# Fitting a nanobody to a RelE/ParE family toxin

A helical glutamate, with a patch of leucines and a phenylalanine beside it, marks this site on a type II toxin-antitoxin system RelE/ParE family toxin from Flavobacterium. The binder is a nanobody, numbered sequentially along its chain. Every structure and outcome here is computed from modelled interfaces, and none is measured.

The target: MRKVVISKRATYELEDLFDFLDYKWSIDIRKKVAQKLNKNIEKIRLNPELFPKSTVRNTRKCVVSKQISLYYDFDEKNLNILRIFDTRQDPNKIKKIE

The starting nanobody: QVQLVETGGGLVQAGGSLRLSCATSGFTFSKRDVGWYRQAPGKERELVASISRGGSTNYADSVKGRFTISRDNAKNTISLEMNSLKPDDTAVYYCNIIWPGLPNIQNWGQGTQVTVSS

Folding the sequences together gives this model.
Amino acid sequence: MRKVVISKRATYELEDLFDFLDYKWSIDIRKKVAQKLNKNIEKIRLNPELFPKSTVRNTRKCVVSKQISLYYDFDEKNLNILRIFDTRQDPNKIKKIE
Amino acid sequence: QVQLVETGGGLVQAGGSLRLSCATSGFTFSKRDVGWYRQAPGKERELVASISRGGSTNYADSVKGRFTISRDNAKNTISLEMNSLKPDDTAVYYCNIIWPGLPNIQNWGQGTQVTVSS
């Protein structure tokens, strides 16, 4: 089974997301978001080719919810989480991935 | 890249002591809960000790009273002081970030081997 590894950039994005959810909403909402993230990470760990590749990079996008997407790649050993992004808050971050 | 580098392992006789250290980079250390894990041959990796960003500690029952976790936010390091070591403590020890609700996101390093002879 592939290891799930998180990049430096995705680590900061996850920190920002969780801090935002705890501050603006509630711990209960952050827990629900964490559950959705975990469910989707497991899905792509088991079937990493489920989503198509980007045209500019060997990366793939997993839509977790209307607002949250995971960008990832993988090899034989690892599933690499490259970005964890809220598409409503910063559309310029999406362009940088592509 | 998120990096966690473990040092301080070695061979020690039962009853002895070791101090493990974990150097970290690539994340906001002061804002993260962190912990020490271990994996013995043929067993699953287990959480041994954790320390929250606010300094609250928690320990597995098997190590309570013998192990002490600490953190240094100025140096971005985590330490594990291990006393009264037993052969059952023999394992590869790893440090990592603790993400609430995301147990599968863990950037494991090489770990450090601790071997306790009887």

The binder's CDR1 loop meets the target helix bearing Glu15, while CDR3 reaches across two helices to a strand. Each mutant is built on the running best and compared with it.

## CDR3 across the helices

The binder's Leu102 rests against the target's Leu14, Phe18, Leu37 and Asn38, while its Asn107 lies along Val5 and hydrogen-bonds to the Ile6 backbone. Is L102T+N107G a favourable change? No, it is predicted to be very unfavourable, and no reliable pose emerges. Lost hydrophobic contact, a loosened strand contact or both could be responsible.

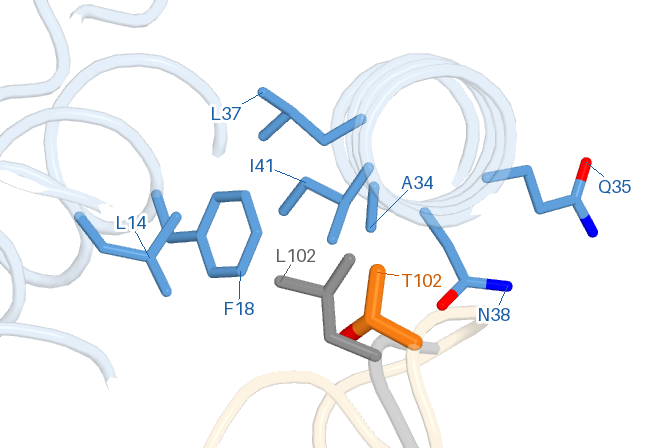
L102T near the target's Leu14, Phe18 and Leu37, with the old side chain gray, the new one orange and target residues blue. The close-ups each come from a single predicted structure, whose polar contacts are dashed; the text counts only contacts that most of the models share.

How does W99Y alter recognition, given that the binder's Trp99 covers the target's Thr11, Leu14 and Glu15? Predicted recognition worsens. The pose is uncertain, but tyrosine's smaller ring may cover this stretch of helix less well.

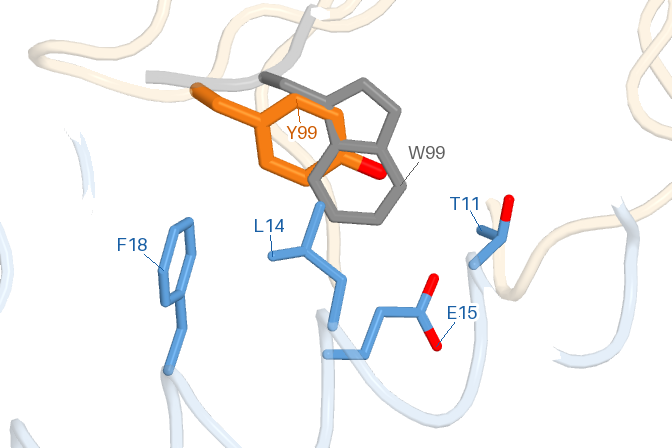
W99Y beside the target's Thr11, Leu14 and Glu15.

Does L102I, reshaping the leucine on the target's Leu14, Phe18 and Leu37, leave binding intact? Yes, predicted binding is essentially untouched. Isoleucine trades Phe18 for Ala34, and the binder's Pro100 leaves Arg30. The patch seems to accept either hydrophobic shape, and the running best keeps leucine.

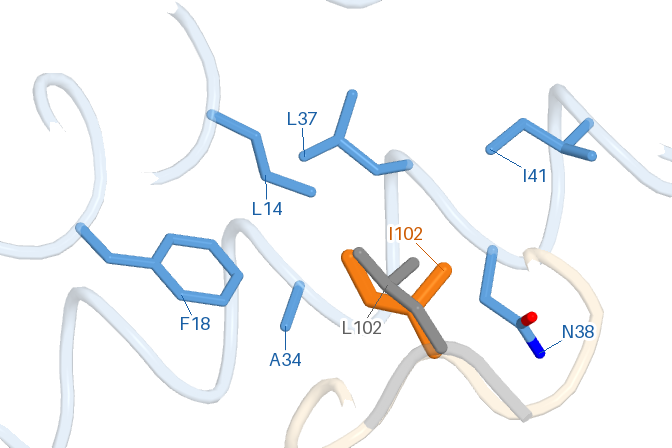
L102I among the target's Leu14, Phe18, Ala34 and Leu37.

Does W99Y+L102E, replacing both binder residues that touch the target's Leu14, raise, lower or preserve binding? It lowers predicted binding sharply, leaving no trustworthy pose. The drop exceeds that of W99Y alone, plausibly because glutamate brings a charge into hydrophobic surroundings.

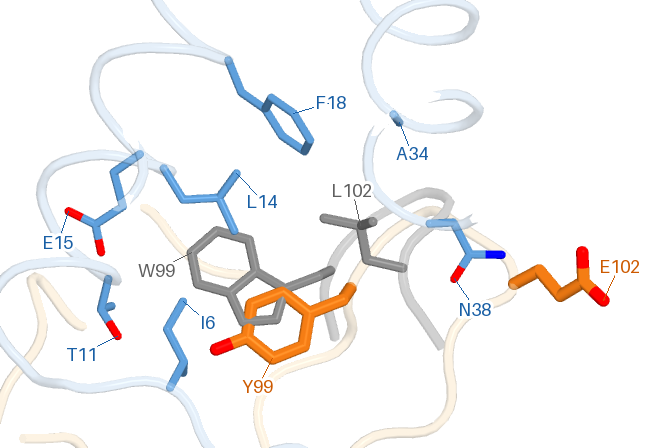
W99Y+L102E laid onto the earlier design's pose, near the target's Thr11, Leu14 and Phe18.

The binder's Pro103 only grazes the target's Asn38. Is P103S expected to increase affinity? No real change is expected, so proline stays. The loop gains backbone hydrogen bonds to Asn38 and Arg30, but the binder's Asn104 loses its bond to Glu42, and these changes may cancel.

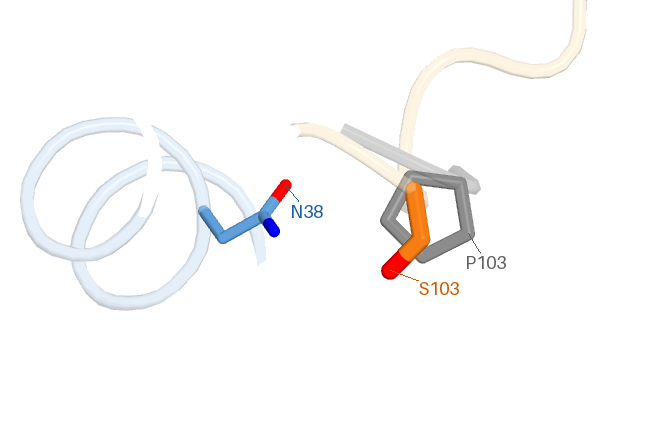
P103S next to the target's Asn38.

## The polar flanks

The binder's Thr28 hydrogen-bonds to the target's Glu15, and its Asn104 to Glu42. Which is predicted to bind more tightly, T28R+N104S or the running best? The mutant, which becomes the running best. Arg28 lies against Tyr12 and forms salt bridges with Glu15 and Asp16, while Ser104 nestles by Ile41 and hydrogen-bonds to Asn38 and Glu42. Both look well matched, and neither can claim the gain alone.

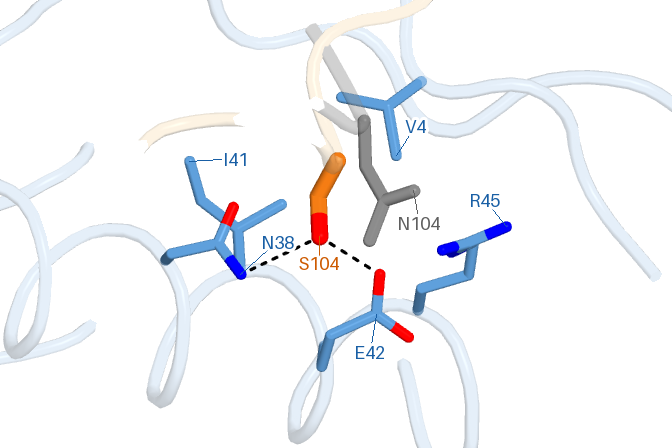
N104S among the target's Asn38, Ile41 and Glu42.

The binder's Arg32 now forms a salt bridge with the target's Glu15. Is R32N favourable? Yes, it is predicted to be highly favourable and is carried forward. Asn32 hydrogen-bonds to Glu15, the binder's Lys31 pairs with Asp19, and Arg28 gains a bond to the Tyr12 backbone. A shorter, neutral residue may relieve crowding among CDR1's positive charges.

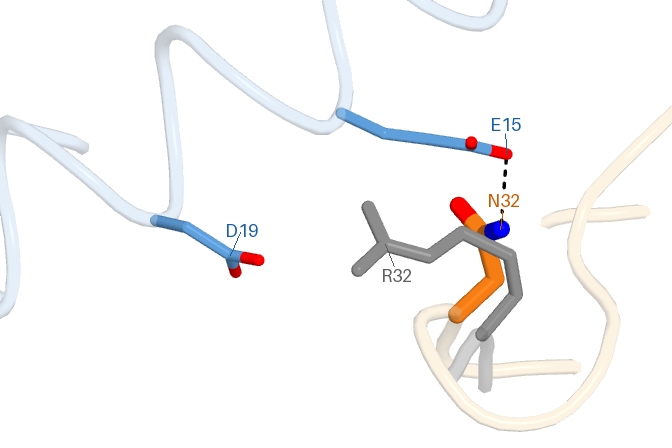
R32N near the target's Glu15 and Asp19.

How does S104D alter recognition, where the binder's serine bonds to the target's Asn38 and Glu42? Recognition worsens in the prediction. Aspartate finds a salt bridge with Arg45 but gives up those hydrogen bonds and sits close to the negative Glu42, which probably outweighs the new pairing.

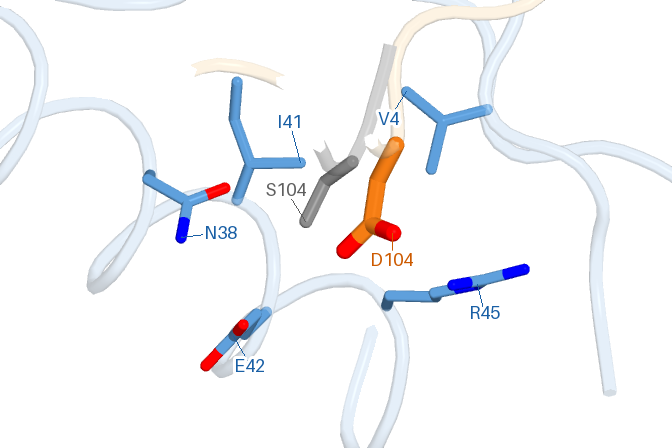
S104D near the target's Asn38, Glu42 and Arg45.

## The base of CDR3

The binder's Ile98 has no lasting target contact, and Pro100 just brushes the target's Arg30 and Ala34. Does I98L+P100W leave binding intact? Yes, it improves predicted binding, and both edits are kept. Trp100 spreads over Leu14, Phe18 and Arg30, Trp99 shifts toward Ile6, and Gln106 makes a backbone hydrogen bond with the target's Val4. The added aromatic surface is a likely cause, though Leu98 could help without touching the target.

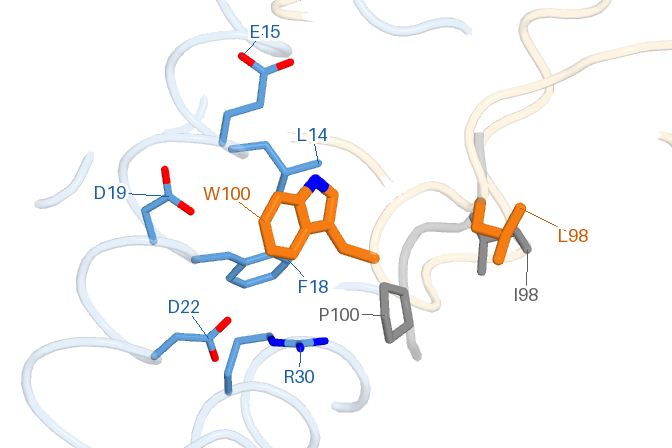
I98L+P100W, with the target's Leu14, Phe18 and Arg30.

## CDR1, CDR2 and the rim

The binder's Arg53, in CDR2, pairs with the target's Asp19 and Asp22, while Ser104 bonds to Asn38 and Glu42. Does R53K+S104N raise, lower or preserve binding? Predicted binding falls steeply. Lys53 reaches only Asp19. Asn104 keeps hydrogen bonds to both partners but loses the backbone bond to Asn38 and the snug fit against Ile41. Either edit could be responsible.

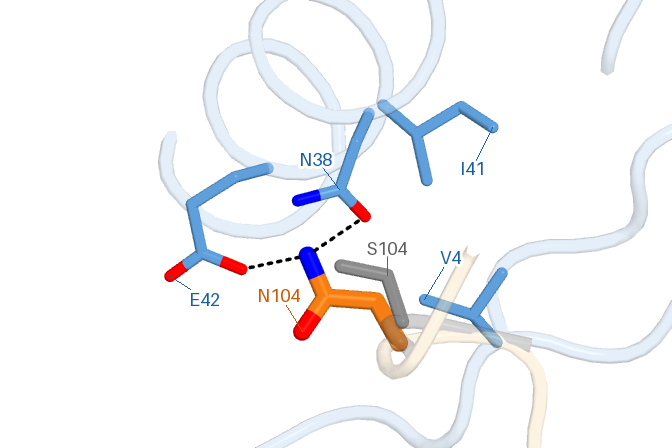
S104N beside the target's Asn38, Ile41 and Glu42.

The binder's Gly26 skims the target's Lys8, Thr11 and Tyr12, and Arg28 engages Tyr12, Glu15 and Asp16. Is G26N+R28A expected to increase affinity? No, a large decrease is expected. Asn26 meets Lys8 and the binder's Phe27 meets Thr11, but Ala28 makes only faint contact. The lost salt bridges probably matter, although replacing glycine may cost something too.

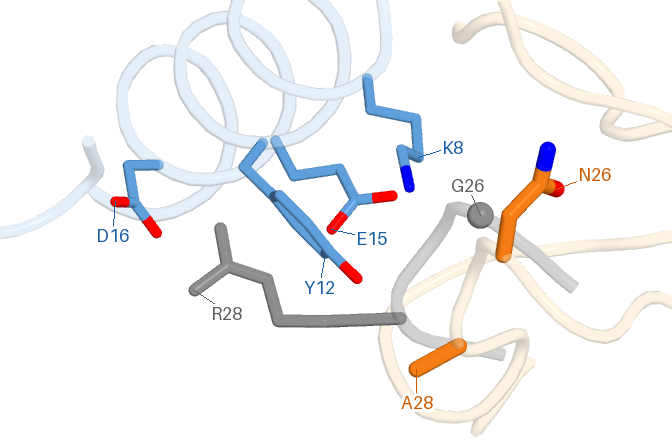
G26N+R28A near the target's Lys8, Tyr12, Glu15 and Asp16.

Compare R53K alone with the running best, whose arginine bridges the target's Asp19 and Asp22: which is predicted to bind more tightly? Neither; they look equivalent, and arginine stays. Lysine hardly reaches Asp19, so these salt bridges seem dispensable. That points to S104N, alone or in combination, as the source of the earlier pair's decline.

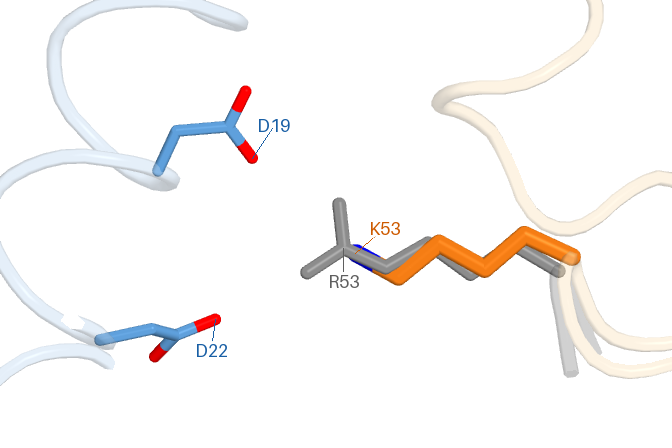
R53K near the target's Asp19 and Asp22.

Is V34H favourable, at a binder position with no consistent target contact? No, the prediction is strongly unfavourable. Histidine makes no steady contact either, while packing shifts elsewhere, including Trp100 leaving the target's Leu14. This position usually faces a nanobody's core, so a larger polar residue may disturb the support beneath the loops.

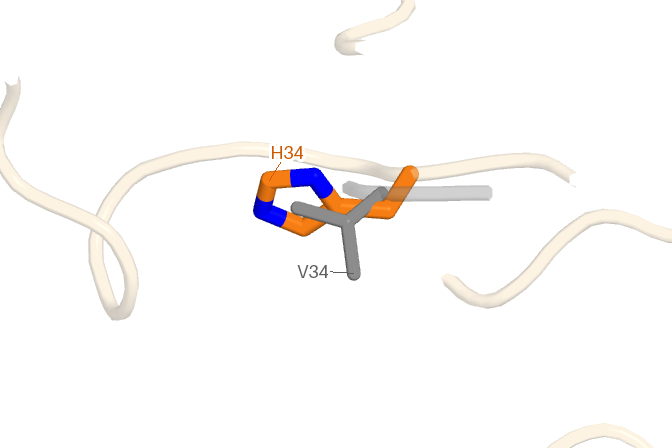
V34H, with no target residue close enough to be drawn.

How does G26Y alter recognition, where the binder's glycine skims the target's Lys8, Thr11 and Tyr12? Predicted recognition becomes much worse. Tyrosine touches Thr11 and hydrogen-bonds to Glu15, but Arg28 loses its bond to the Tyr12 backbone. Both mutants replacing this glycine fare poorly, suggesting that the loop needs its small size or backbone freedom.

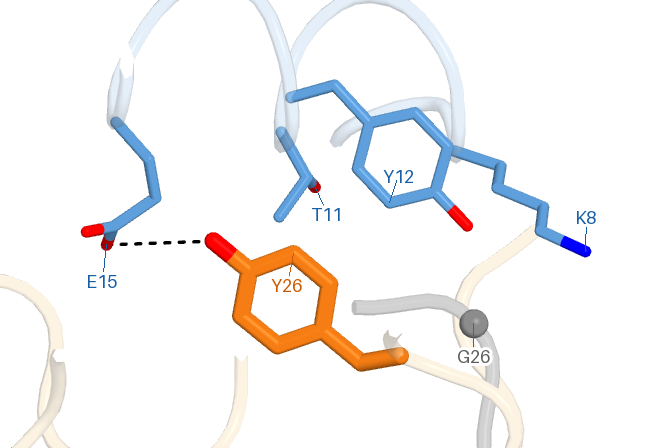
G26Y near the target's Thr11, Tyr12 and Glu15.

The binder's Phe27 lightly touches the target's Thr11, Tyr12 and Glu15. Does F27M leave binding intact? Yes, predicted binding improves, and this mutant becomes the running best. Methionine touches the same residues just as lightly, and the binder's Val2 leaves Thr11, so the contacts do not explain the gain.

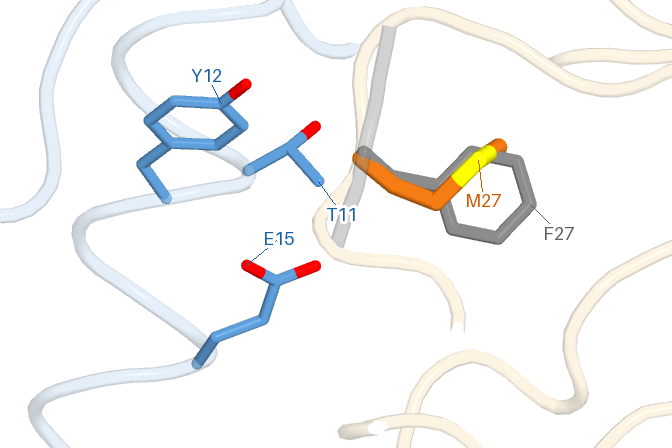
F27M beside the target's Thr11, Tyr12 and Glu15.

## The central helix and the strand

The binder's Arg28 pairs with the target's Glu15 and Asp16, and Trp100 covers Leu14, Glu15, Phe18 and Arg30. Does R28T+W100K raise, lower or preserve binding? It greatly lowers predicted binding. Thr28 keeps only hydrogen bonds to Glu15, and Lys100 touches only Phe18. The binder's Lys31 picks up Asp16, apparently too little to offset thinner contact in both loops.

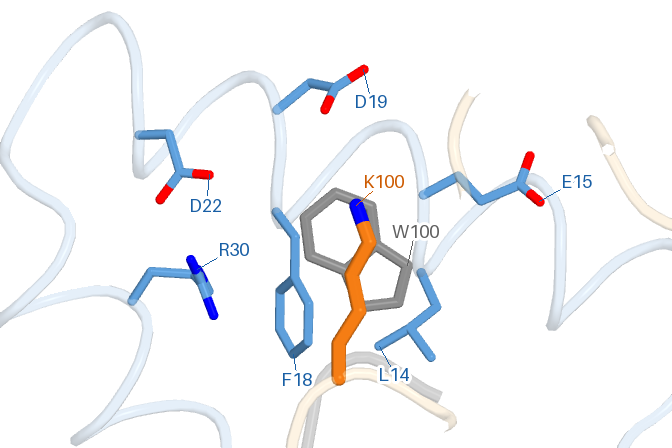
W100K near the target's Leu14, Phe18 and Arg30.

The binder's Met27 brushes the target's Thr11, Tyr12 and Glu15, while Gln106 leans on Lys3 and hydrogen-bonds to the Val4 backbone. Is M27Q+Q106E expected to increase affinity? No, a large decrease is expected, with no dependable pose. Position 27 may need a hydrophobic residue, or glutamate may falter because its side chain cannot donate a hydrogen bond as glutamine's can.

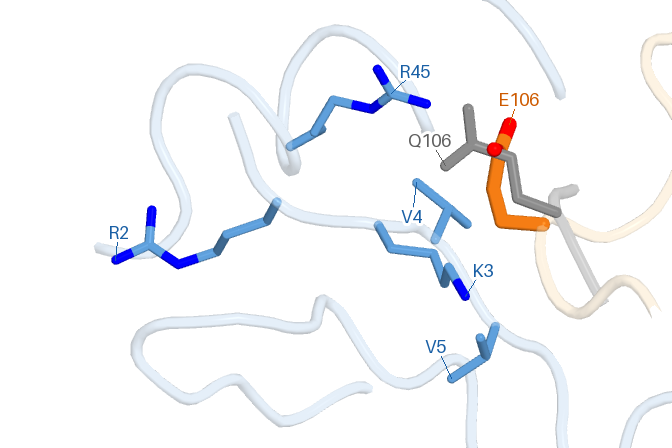
Q106E near the target's Lys3, Val4 and Val5.

The binder's Arg28 and Asn32 both hold the target's Glu15, and the arginine also reaches Tyr12 and Asp16. Which is predicted to bind more tightly, R28V+N32A or the running best? The running best, by a wide margin. Both new residues make only glancing contact, and some strand contacts at Gln106 and Asn107 disappear too. Depriving Glu15 of both polar partners is a plausible cause.

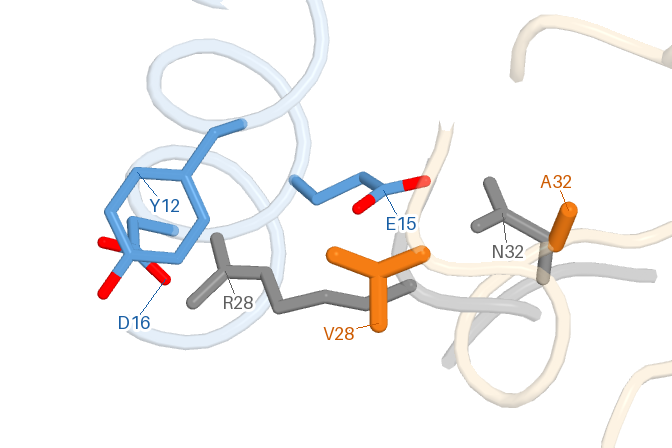
R28V+N32A near the target's Tyr12, Glu15 and Asp16.

## What this target wants

The overall best carries F27M+T28R+R32N+I98L+P100W+N104S. It is predicted to bind far better than the start, with a confidently modelled interface.

Its sequence: QVQLVETGGGLVQAGGSLRLSCATSGMRFSKNDVGWYRQAPGKERELVASISRGGSTNYADSVKGRFTISRDNAKNTISLEMNSLKPDDTAVYYCNILWWGLPSIQNWGQGTQVTVSS

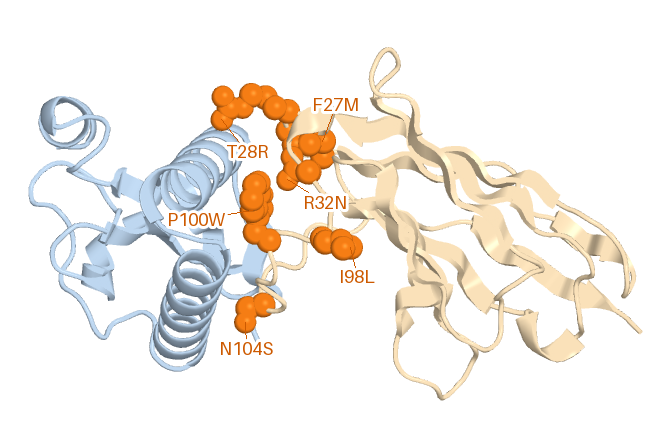
The whole final complex, with the target pale blue, the binder pale orange and the side chains that differ from the start as orange spheres.

At the target's acidic Glu15 and Asp16, the predictions favor arginine at binder position 28 and a short, neutral hydrogen-bonding residue, asparagine, at 32. The evidence for Arg28 comes entirely from paired edits. Nearby, they favor glycine at 26, methionine at 27 and valine at 34, although these make little or no direct contact.

Across the target's Ile6, Thr11, Leu14, Phe18 and Leu37, they favor broad hydrophobic cover: tryptophans at binder positions 99 and 100, the latter arriving with Leu98, and leucine or isoleucine at 102. A small, neutral serine at 104 suits the target's Asn38 and Glu42. The binder's Gln106 and Asn107 follow the target strand and are worth keeping, though neither is tested alone. Positions 53 and 103 tolerate lysine and serine, respectively.

The predictions argue against charge on the hydrophobic patch, an acid beside Glu42, bulk at binder positions 26 or 34, and stripping Glu15 of its polar partners. An added salt bridge or hydrogen bond is no guarantee of better predicted binding, so weigh it against the contacts it displaces.